Client: The target is a bacterial HicA family toxin from a type II toxin-antitoxin system.

Target sequence: MGDEYLLARMMRSKAGWGQADLERLYLSFGFDKREGGKHSVYVHPADPRQLRATVARHTSLPTGYVQTAIRLIRLLKEIQSESDP

Starting nanobody, numbered sequentially: QWQLVESGGGLVQAGGSLRLSCTASGFTISNDIMGWYRQTAGNEREWVALIYVRGRTNYADSVKGRFTISRDNAKNTVYLQMNSLKPEDTAVYYCTAVRRIGRYRYKEYWGQGTPVTVSS

Co-folded model of the target and the binder:
């Protein structure tokens, strides 16, 4: 089950989150982690092109990383709605 | 057990066309996201196309406008129509089925691949 509580917290305030927080969020929504040198890569099997994010390995990230995570989770939910019979 | 079996690969001249088929046995694909990947020697598998359960499609930029993915659930089969083929399309093509197994979790199934060679 996805971590909707963490998602809601990030939606209310996008500052102060790090790579570990985004990893927890992505993994809770079924994304798979890949290692990529200086970055972690998160890919969802439902759409590996559109549901893909690269996250720098820092304890505090620019808000754009959080905005991307919110967008991808919304897109995942849209994809699931289009794929359900 | 469960299998995805690709067919339709072969040798074709540049500018030609091929139609790949992928038939599932041991399960039905009607509720799966279906897709195609390809792989050249020494490289990672490259995503090519996918088709959602309700028929919406997405394509890699390198094949958009030339390749068309389609599904026929009654025949338990997905197709990749490849037109205007180029030598860089030479690869082993793999069919995938992506099945929802939880609220946000999916499992991937892979075929064994069908080779495509595009000669110049």
């Amino acid at each position: 089950m996805g971590d909707e509580y963490l998602l809601a917290r990030m939606m209310r305030s996008k500052a102060g989150w790090g790579q570990a927080d985004l990893e927890r969020l992505y993994l809770s929504f079924g994304f798979d982690k890949r290692e990529g040198g200086k970055h972690s890569v998160y890919v969802h099997p439902a759409d590996p092109r559109q549901l893909r994010a690269t996250v720098a390995r820092h304890t505090s990230l620019p808000t754009g990383y959080v905005q991307t995570a919110i967008r991808l989770i919304r897109l995942l939910k849209e994809i699931q709605s289009e794929s359900d019979p | 057990q469960w299998q995805l079996v690709e067919s339709g690969g072969g040798l074709v001249q540049a500018g030609g066309s091929l139609r790949l088929s992928c038939t599932a046995s041991g399960f039905t694909i009607s509720n799966d996201i279906m897709g195609w990947y390809r792989q050249t020697a020494g490289n990672e598998r490259e995503w090519v196309a996918l088709i959602y359960v309700r028929g919406r499609t997405n394509y890699a930029d390198s094949v958009k406008g030339r390749f068309t993915i389609s599904r026929d659930n009654a025949k338990n089969t997905v197709y990749l129509q490849m037109n205007s083929l180029k030598p860089e399309d030479t690869a082993v093509y793999y069919c995938t089925a992506v099945r929802r197994i939880g609220r946000y979790r999916y499992k991937e199934y892979w075929g064994q691949g069908t080779p495509v060679t595009v000669s110049s």

Consultant: All the structures and binding effects here come from computation, not measurement.

Client: The first mutant is Y52K+R100L. Binder Tyr52, in CDR2, hydrogen-bonds to target Asp47 and rests against Ile79. Binder Arg100, in CDR3, lies against target Gln80 and forms a salt bridge with Asp84. What happens?

Consultant: It scores far below the starting design, which remains the incumbent. No reliable binding arrangement emerges. Losing those contacts may be the cause, but neither edit can be blamed alone.

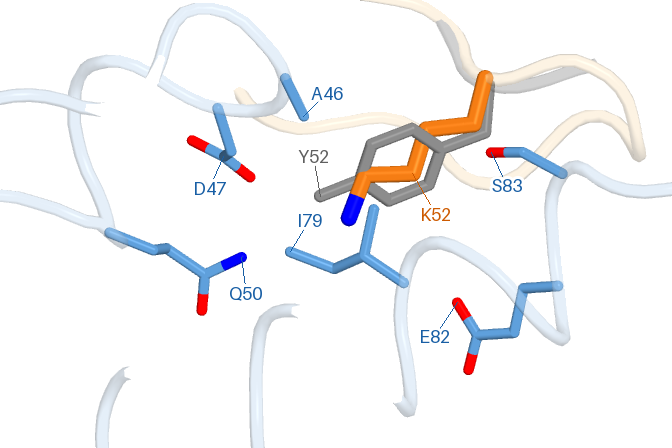
Y52K is overlaid on the earlier pose near target Asp47 and Ile79, with the old side chain gray, the new one orange and target residues blue. Here and below, any dashes link polar atoms that lie close in one sampled model; some don't hold up in repeat predictions, and the text doesn't count them.

Client: What about Y104T? In CDR3, binder Tyr104 touches target Gly2, Phe29, Leu76, Lys77 and Gln80, and hydrogen-bonds to Glu4 and, through its own backbone, His44.

Consultant: The calculation strongly disfavors it and cannot place the binder with confidence. Threonine is probably too short to cover that partly hydrophobic patch and reach target Glu4.

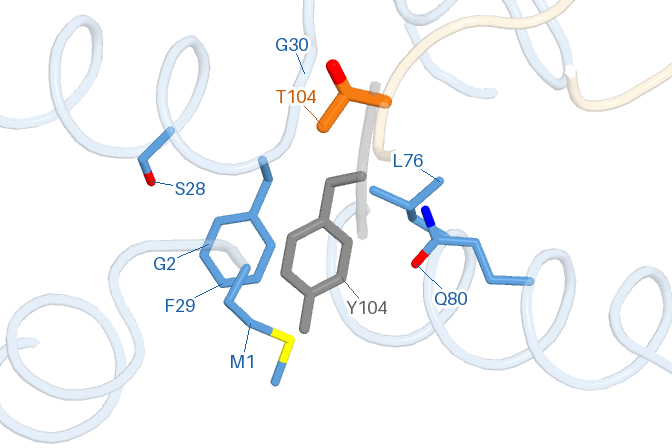
Y104T is shown near target Gly2, Phe29 and Leu76.

Client: And R103S? Binder Arg103, also in CDR3, hydrogen-bonds to target Gln80 through its backbone.

Consultant: It scores about level with the incumbent and is not kept. Serine makes the same bond, which presumably does not need the arginine side chain. Binder Tyr52 gains a hydrogen bond to target Gln50, without evident benefit.

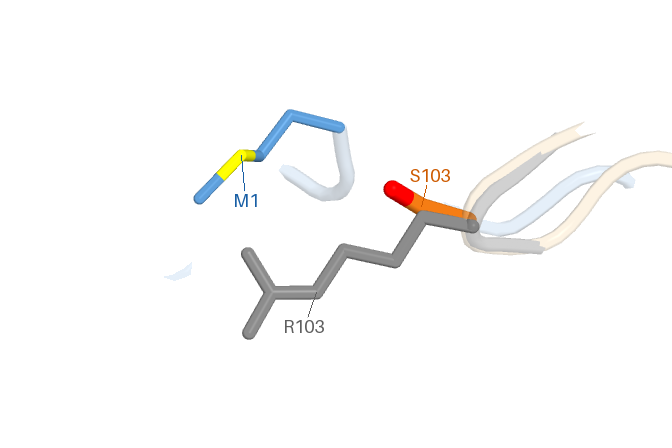
R103S is shown beside target Met1.

Client: How does Y52R fare, replacing the tyrosine that meets target Asp47 and Ile79?

Consultant: About the same, so the incumbent stays. Arginine still lies against target Ile79 and forms salt bridges with Asp47 and Glu82. However, binder Arg56 loses its bridge to that glutamate, and binder Tyr104 its contact with target Gln80. The gains and losses may cancel.

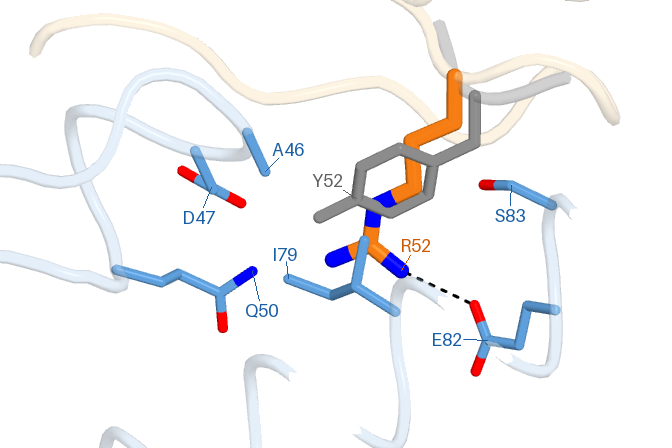
Y52R is shown among target Asp47, Ile79 and Glu82.

Client: R103G removes the side chain from the residue whose backbone bonds to target Gln80. What follows?

Consultant: The calculation has no real preference, and arginine stays. The backbone bond survives, and binder Arg100 adds a hydrogen bond to the same glutamine. Again, the main chain seems to do the work here.

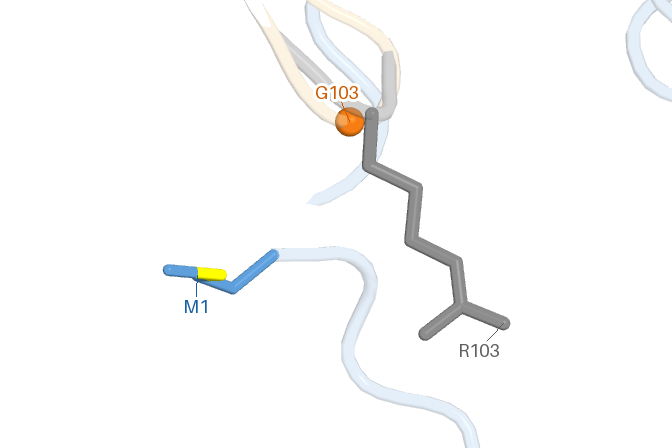
R103G is shown beside target Met1.

Client: What of R56K, in CDR2? Binder Arg56 has a salt bridge with target Glu82.

Consultant: It roughly ties with the incumbent and is not adopted. Lysine only grazes the glutamate, while binder Tyr52 picks up a hydrogen bond to target Gln50. Either the bridge is worth little or the new bond compensates.

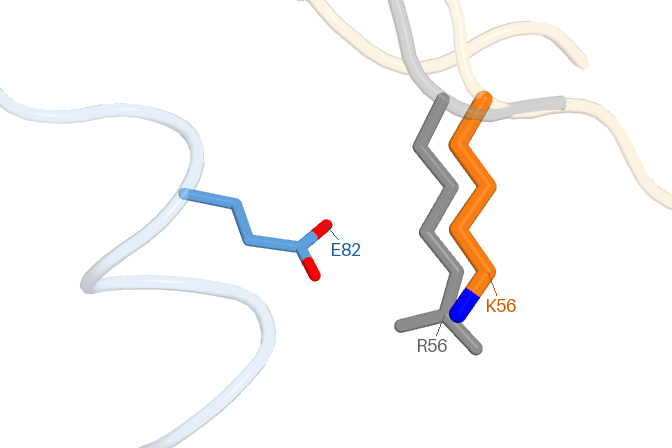
R56K is shown beside target Glu82.

Client: Y104D puts aspartate where the binder's ring covers target Phe29 and Leu76 and bonds to Glu4. How does it score?

Consultant: Far below the incumbent, with no dependable pose. A short, charged side chain is likely a poor match for those nonpolar residues, and target Glu4 may repel it.

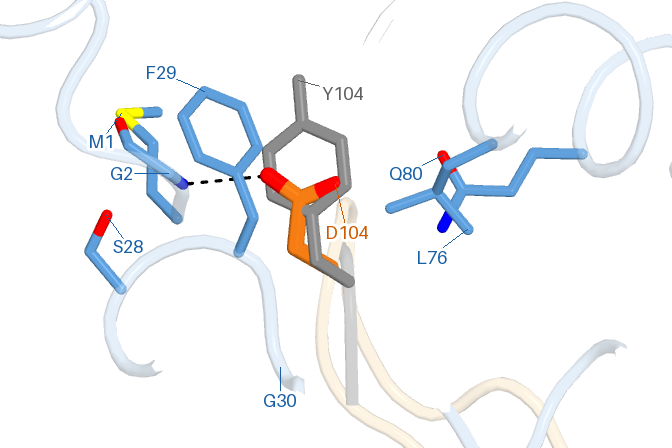
Y104D is shown near target Phe29, Leu76 and Gln80.

Client: Next is I33P+V98S. Binder Ile33, in CDR1, touches target Ala46, and binder Val98, in CDR3, touches target Pro45.

Consultant: The pair is heavily disfavored, and the binder's placement becomes uncertain. Proline could distort the backbone and serine offers less nonpolar surface, but their effects cannot be separated.

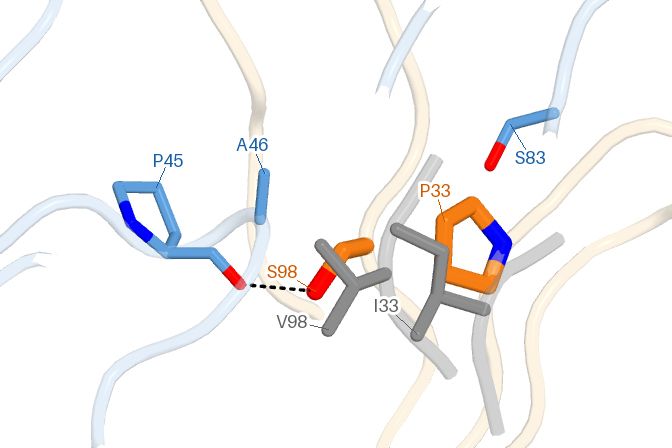
I33P+V98S is shown near target Pro45 and Ala46.

Client: And R100M, at the arginine that lies against target Gln80 and pairs with Asp84?

Consultant: That scores below the incumbent. Methionine keeps the contact with target Gln80 but cannot form the salt bridge. The backbone bond to that glutamine shifts from binder Arg103 to Tyr104, and binder Tyr106 loses contact with target Pro45. Both the lost charge and the loop's adjustment may contribute.

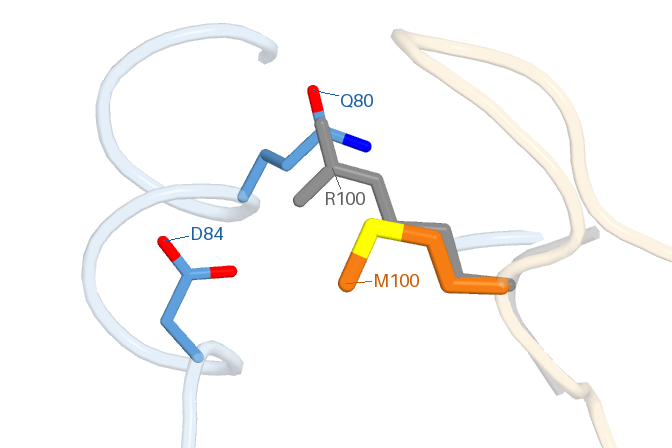
R100M is shown with target Gln80 and Asp84.

Client: What does L50M do? Binder Leu50, in CDR2, sits against target Asp47.

Consultant: It scores above the starting design and becomes the incumbent. Methionine touches target Ala46, Asp47 and Pro48, and binder Tyr52 gains a hydrogen bond to the backbone of that alanine. The longer, unbranched side chain probably follows this target loop more closely.

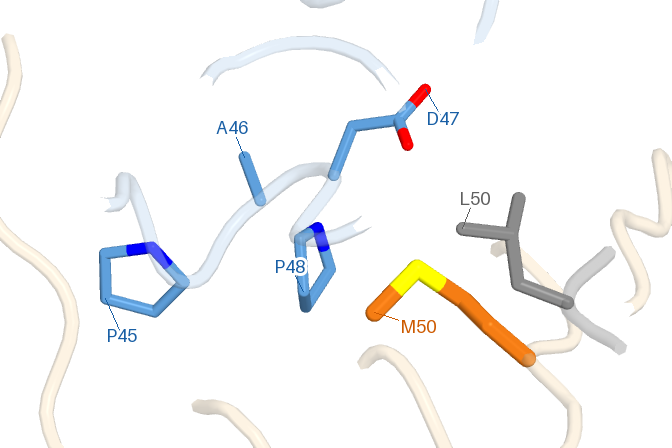
L50M is shown along target Pro45, Ala46, Asp47 and Pro48.

Client: With Met50 in place, how about V98N, at the valine resting on target Pro45?

Consultant: The calculation disfavors it. Asparagine still touches the proline, but binder Ile33 loses target Ala46, and binder Tyr52 loses target Asp47 and Ile79. The cost seems to lie in those disturbed contacts elsewhere.

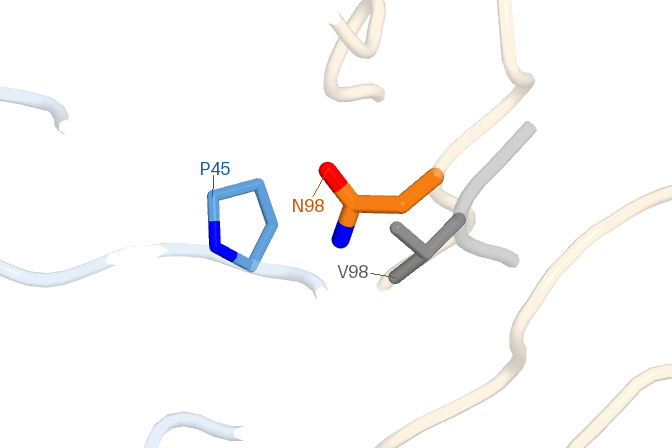
V98N is shown beside target Pro45.

Client: Then comes E108V. Binder Glu108, in CDR3, touches target Pro45 and lies near Asp32.

Consultant: This mutant is favored and takes over as incumbent. Valine keeps the proline contact while removing a negative charge close to the target's aspartate. Relief of repulsion is the likely reason, since no new contact appears.

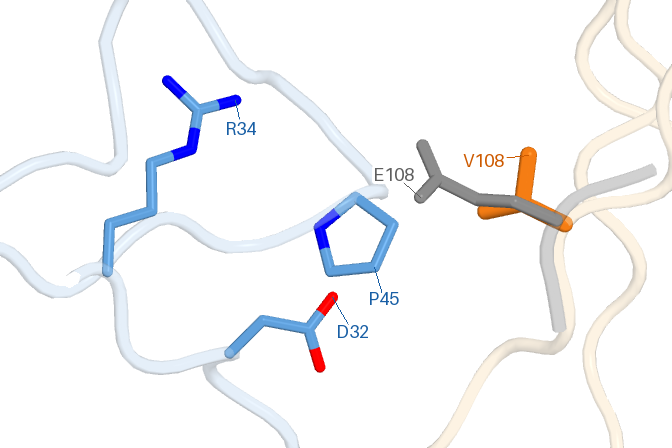
E108V is shown with target Asp32, Arg34 and Pro45.

Client: What about R56N+N58I, both in CDR2? Binder Arg56 pairs with target Glu82, and binder Asn58 hydrogen-bonds to target Asp47.

Consultant: It scores above the incumbent, so both edits carry forward. Binder Asn56 has no consistent contact with the target, while Ile58 lies against target Arg49. Nonpolar contact with that arginine may outweigh the lost polar bonds, and binder Arg54 also gains contact with target Ser83. Neither edit can take the credit alone.

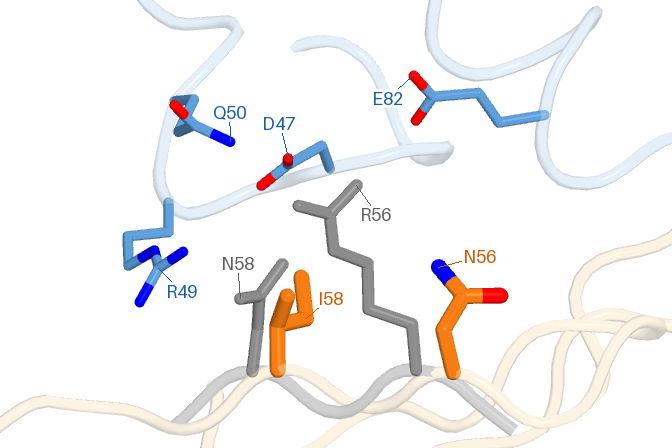
R56N+N58I is shown near target Asp47, Arg49 and Glu82.

Client: And R103N+Y106H? Binder Arg103 has its backbone bond to target Gln80. Binder Tyr106, in CDR3, hydrogen-bonds to the same glutamine and covers target His44, Pro45 and Ala46.

Consultant: It falls far below the incumbent. The asparagine only brushes target Met1, and the histidine retains just target His44 and Pro45, so both bonds to the glutamine disappear. Binder Tyr52 and Arg54 also lose packing, although Arg100 regains a bridge to target Asp84 that the incumbent lacks. Since serine and glycine are tolerated at binder position 103, I suspect Y106H, but no mutant isolates it.

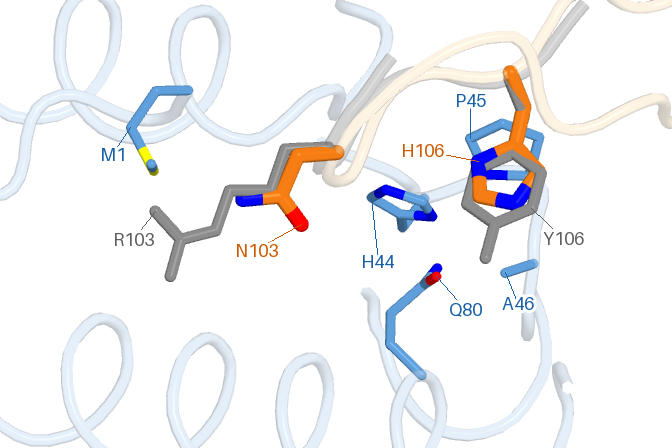
R103N+Y106H is shown near target Met1, His44, Pro45 and Gln80.

Client: How does V98N fare on the present incumbent, where the valine still meets target Pro45?

Consultant: Here it scores about level, and valine stays. Asparagine hydrogen-bonds to the proline's backbone, binder Arg100 pairs with target Asp84, and the earlier losses do not recur. The effect of this edit apparently depends on the surrounding sequence.

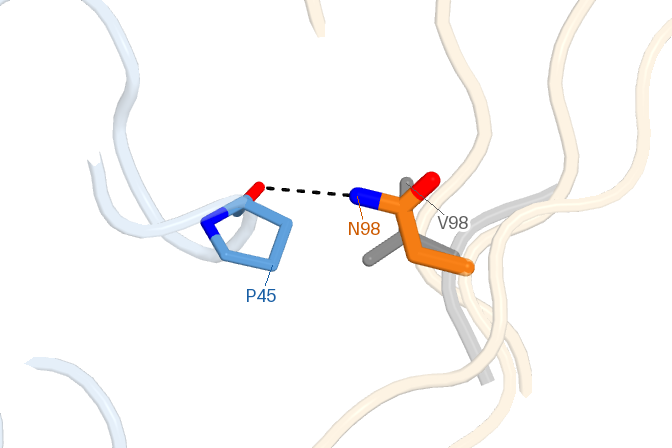
V98N is shown next to target Pro45.

Client: What of Y52H? Binder Tyr52 now bonds to the backbone of target Ala46 and rests against Ile79 and Ser83.

Consultant: It is disfavored. Histidine keeps that bond and adds one to target Ser83, but no longer packs against Ile79, and binder Arg54 loses its contact with the serine. Reach may be what matters, since tyrosine and the tolerated arginine both extend to target Ile79.

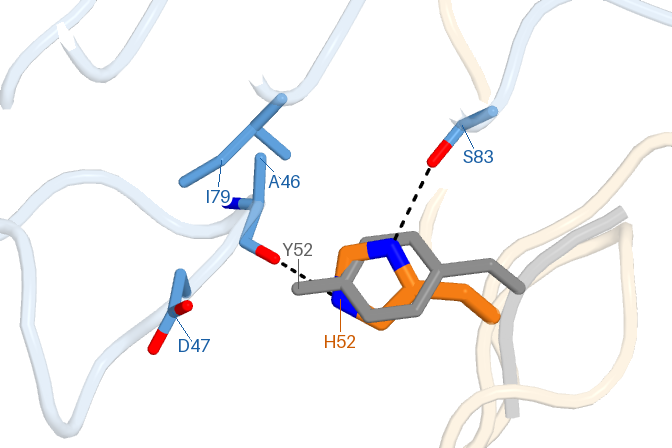
Y52H is shown among target Ala46, Ile79 and Ser83.

Client: And V53T? Binder Val53, in CDR2, makes only glancing contact with target Ser83.

Consultant: The calculation treats it much like the incumbent, so it is not kept. Threonine bonds to the backbone of target Ser83 through both its main chain and its side chain, and also to target Asp84. These hydrogen bonds may do little more than replace bonds to water.

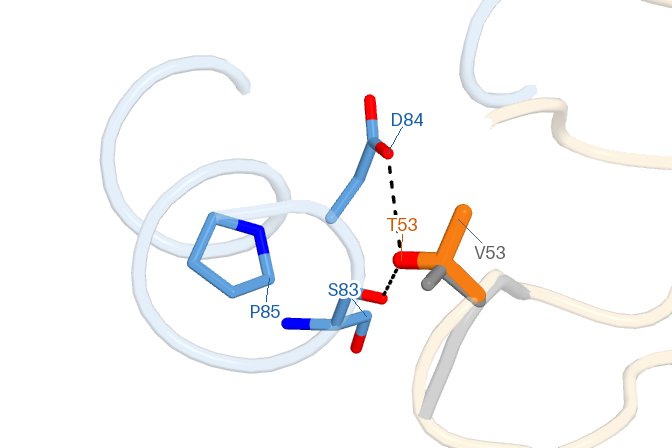
V53T is shown with target Ser83, Asp84 and Pro85.

Client: What happens with Y104A? The binder's tyrosine currently touches target Gly2, Phe29, Leu76 and Lys77, with bonds to Glu4 and His44.

Consultant: It scores far below the incumbent. Of those contacts, alanine keeps only target Phe29, and binder Tyr52 and Arg54 lose their packing against target Ser83. Binder Arg100 bridges to target Asp84, but that probably cannot make up for the missing ring.

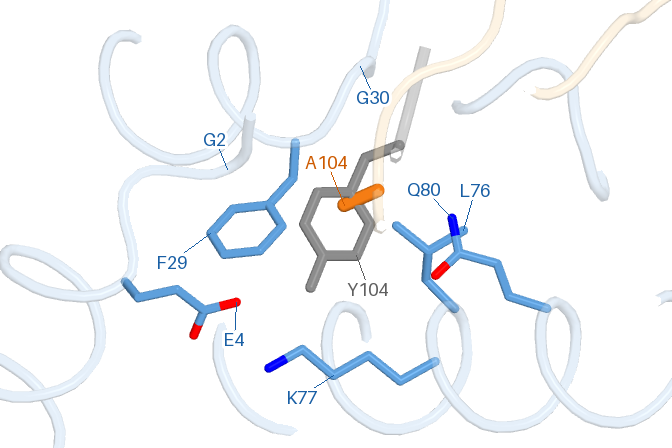
Y104A is shown among target Glu4, Phe29, Leu76 and Lys77.

Client: And Y104V, which offers the same patch around target Phe29 and Leu76 a branched hydrophobic side chain?

Consultant: It too is strongly disfavored. Valine touches target Met1, Phe29 and Leu76 and keeps the backbone bond to His44, but misses Gly2, Lys77 and Glu4. Binder Tyr52 loses target Ile79, while binder Arg100 again pairs with target Asp84. Hydrophobicity alone seems insufficient without tyrosine's size, and perhaps its hydroxyl.

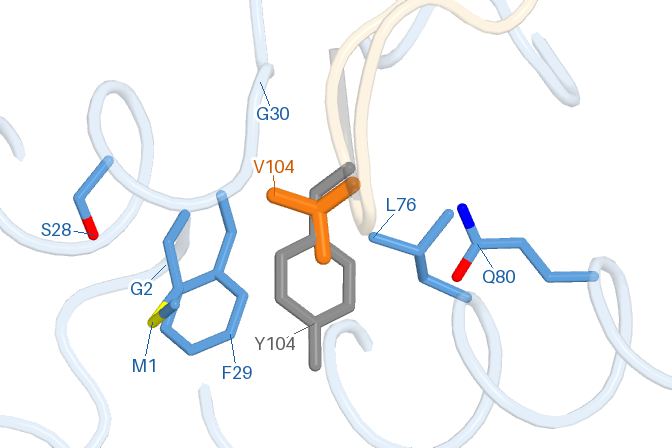
Y104V is shown near target Met1, Phe29 and Leu76.

Client: Which design comes out best overall?

Consultant: The one carrying L50M+R56N+N58I+E108V. It scores far above the starting design, and its interface is predicted with confidence.

Final sequence: QWQLVESGGGLVQAGGSLRLSCTASGFTISNDIMGWYRQTAGNEREWVAMIYVRGNTIYADSVKGRFTISRDNAKNTVYLQMNSLKPEDTAVYYCTAVRRIGRYRYKVYWGQGTPVTVSS

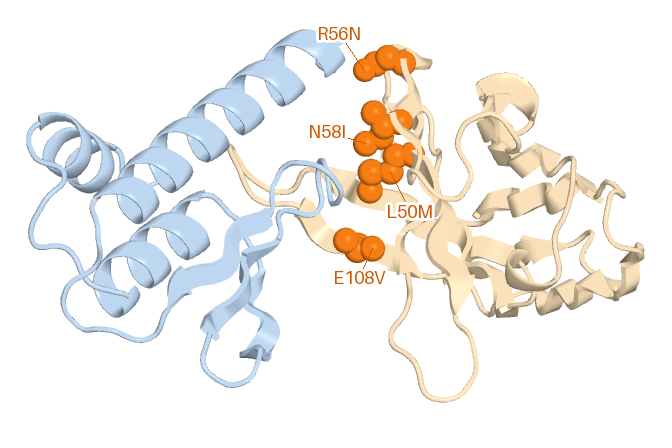
The final complex shows the target in pale blue and the binder in pale orange, with side chains that differ from the start as orange spheres.

Client: So what does this target want from a binder?

Consultant: Most clearly, the predictions favor tyrosine at binder position 104, spread over target Phe29 and Leu76 and bonded to Glu4. They favor a long side chain at binder position 52 that reaches target Ile79, and arginine over methionine at binder position 100, although its salt bridge comes and goes. Keeping binder Tyr106 looks prudent, on less direct evidence.

Along the target loop from Pro45 to Arg49, they favor nonpolar partners: binder Met50, Val108 and, judged only together with Asn56, Ile58. Binder position 103 appears to contribute through its backbone and tolerates small side chains.

The predictions argue against shrinking binder Tyr104, putting histidine at position 52, combining I33P with V98S, or leaving a negative charge near target Asp32. Extra hydrogen bonds or salt bridges do not reliably improve predicted binding, so check what an edit displaces as well as what it adds.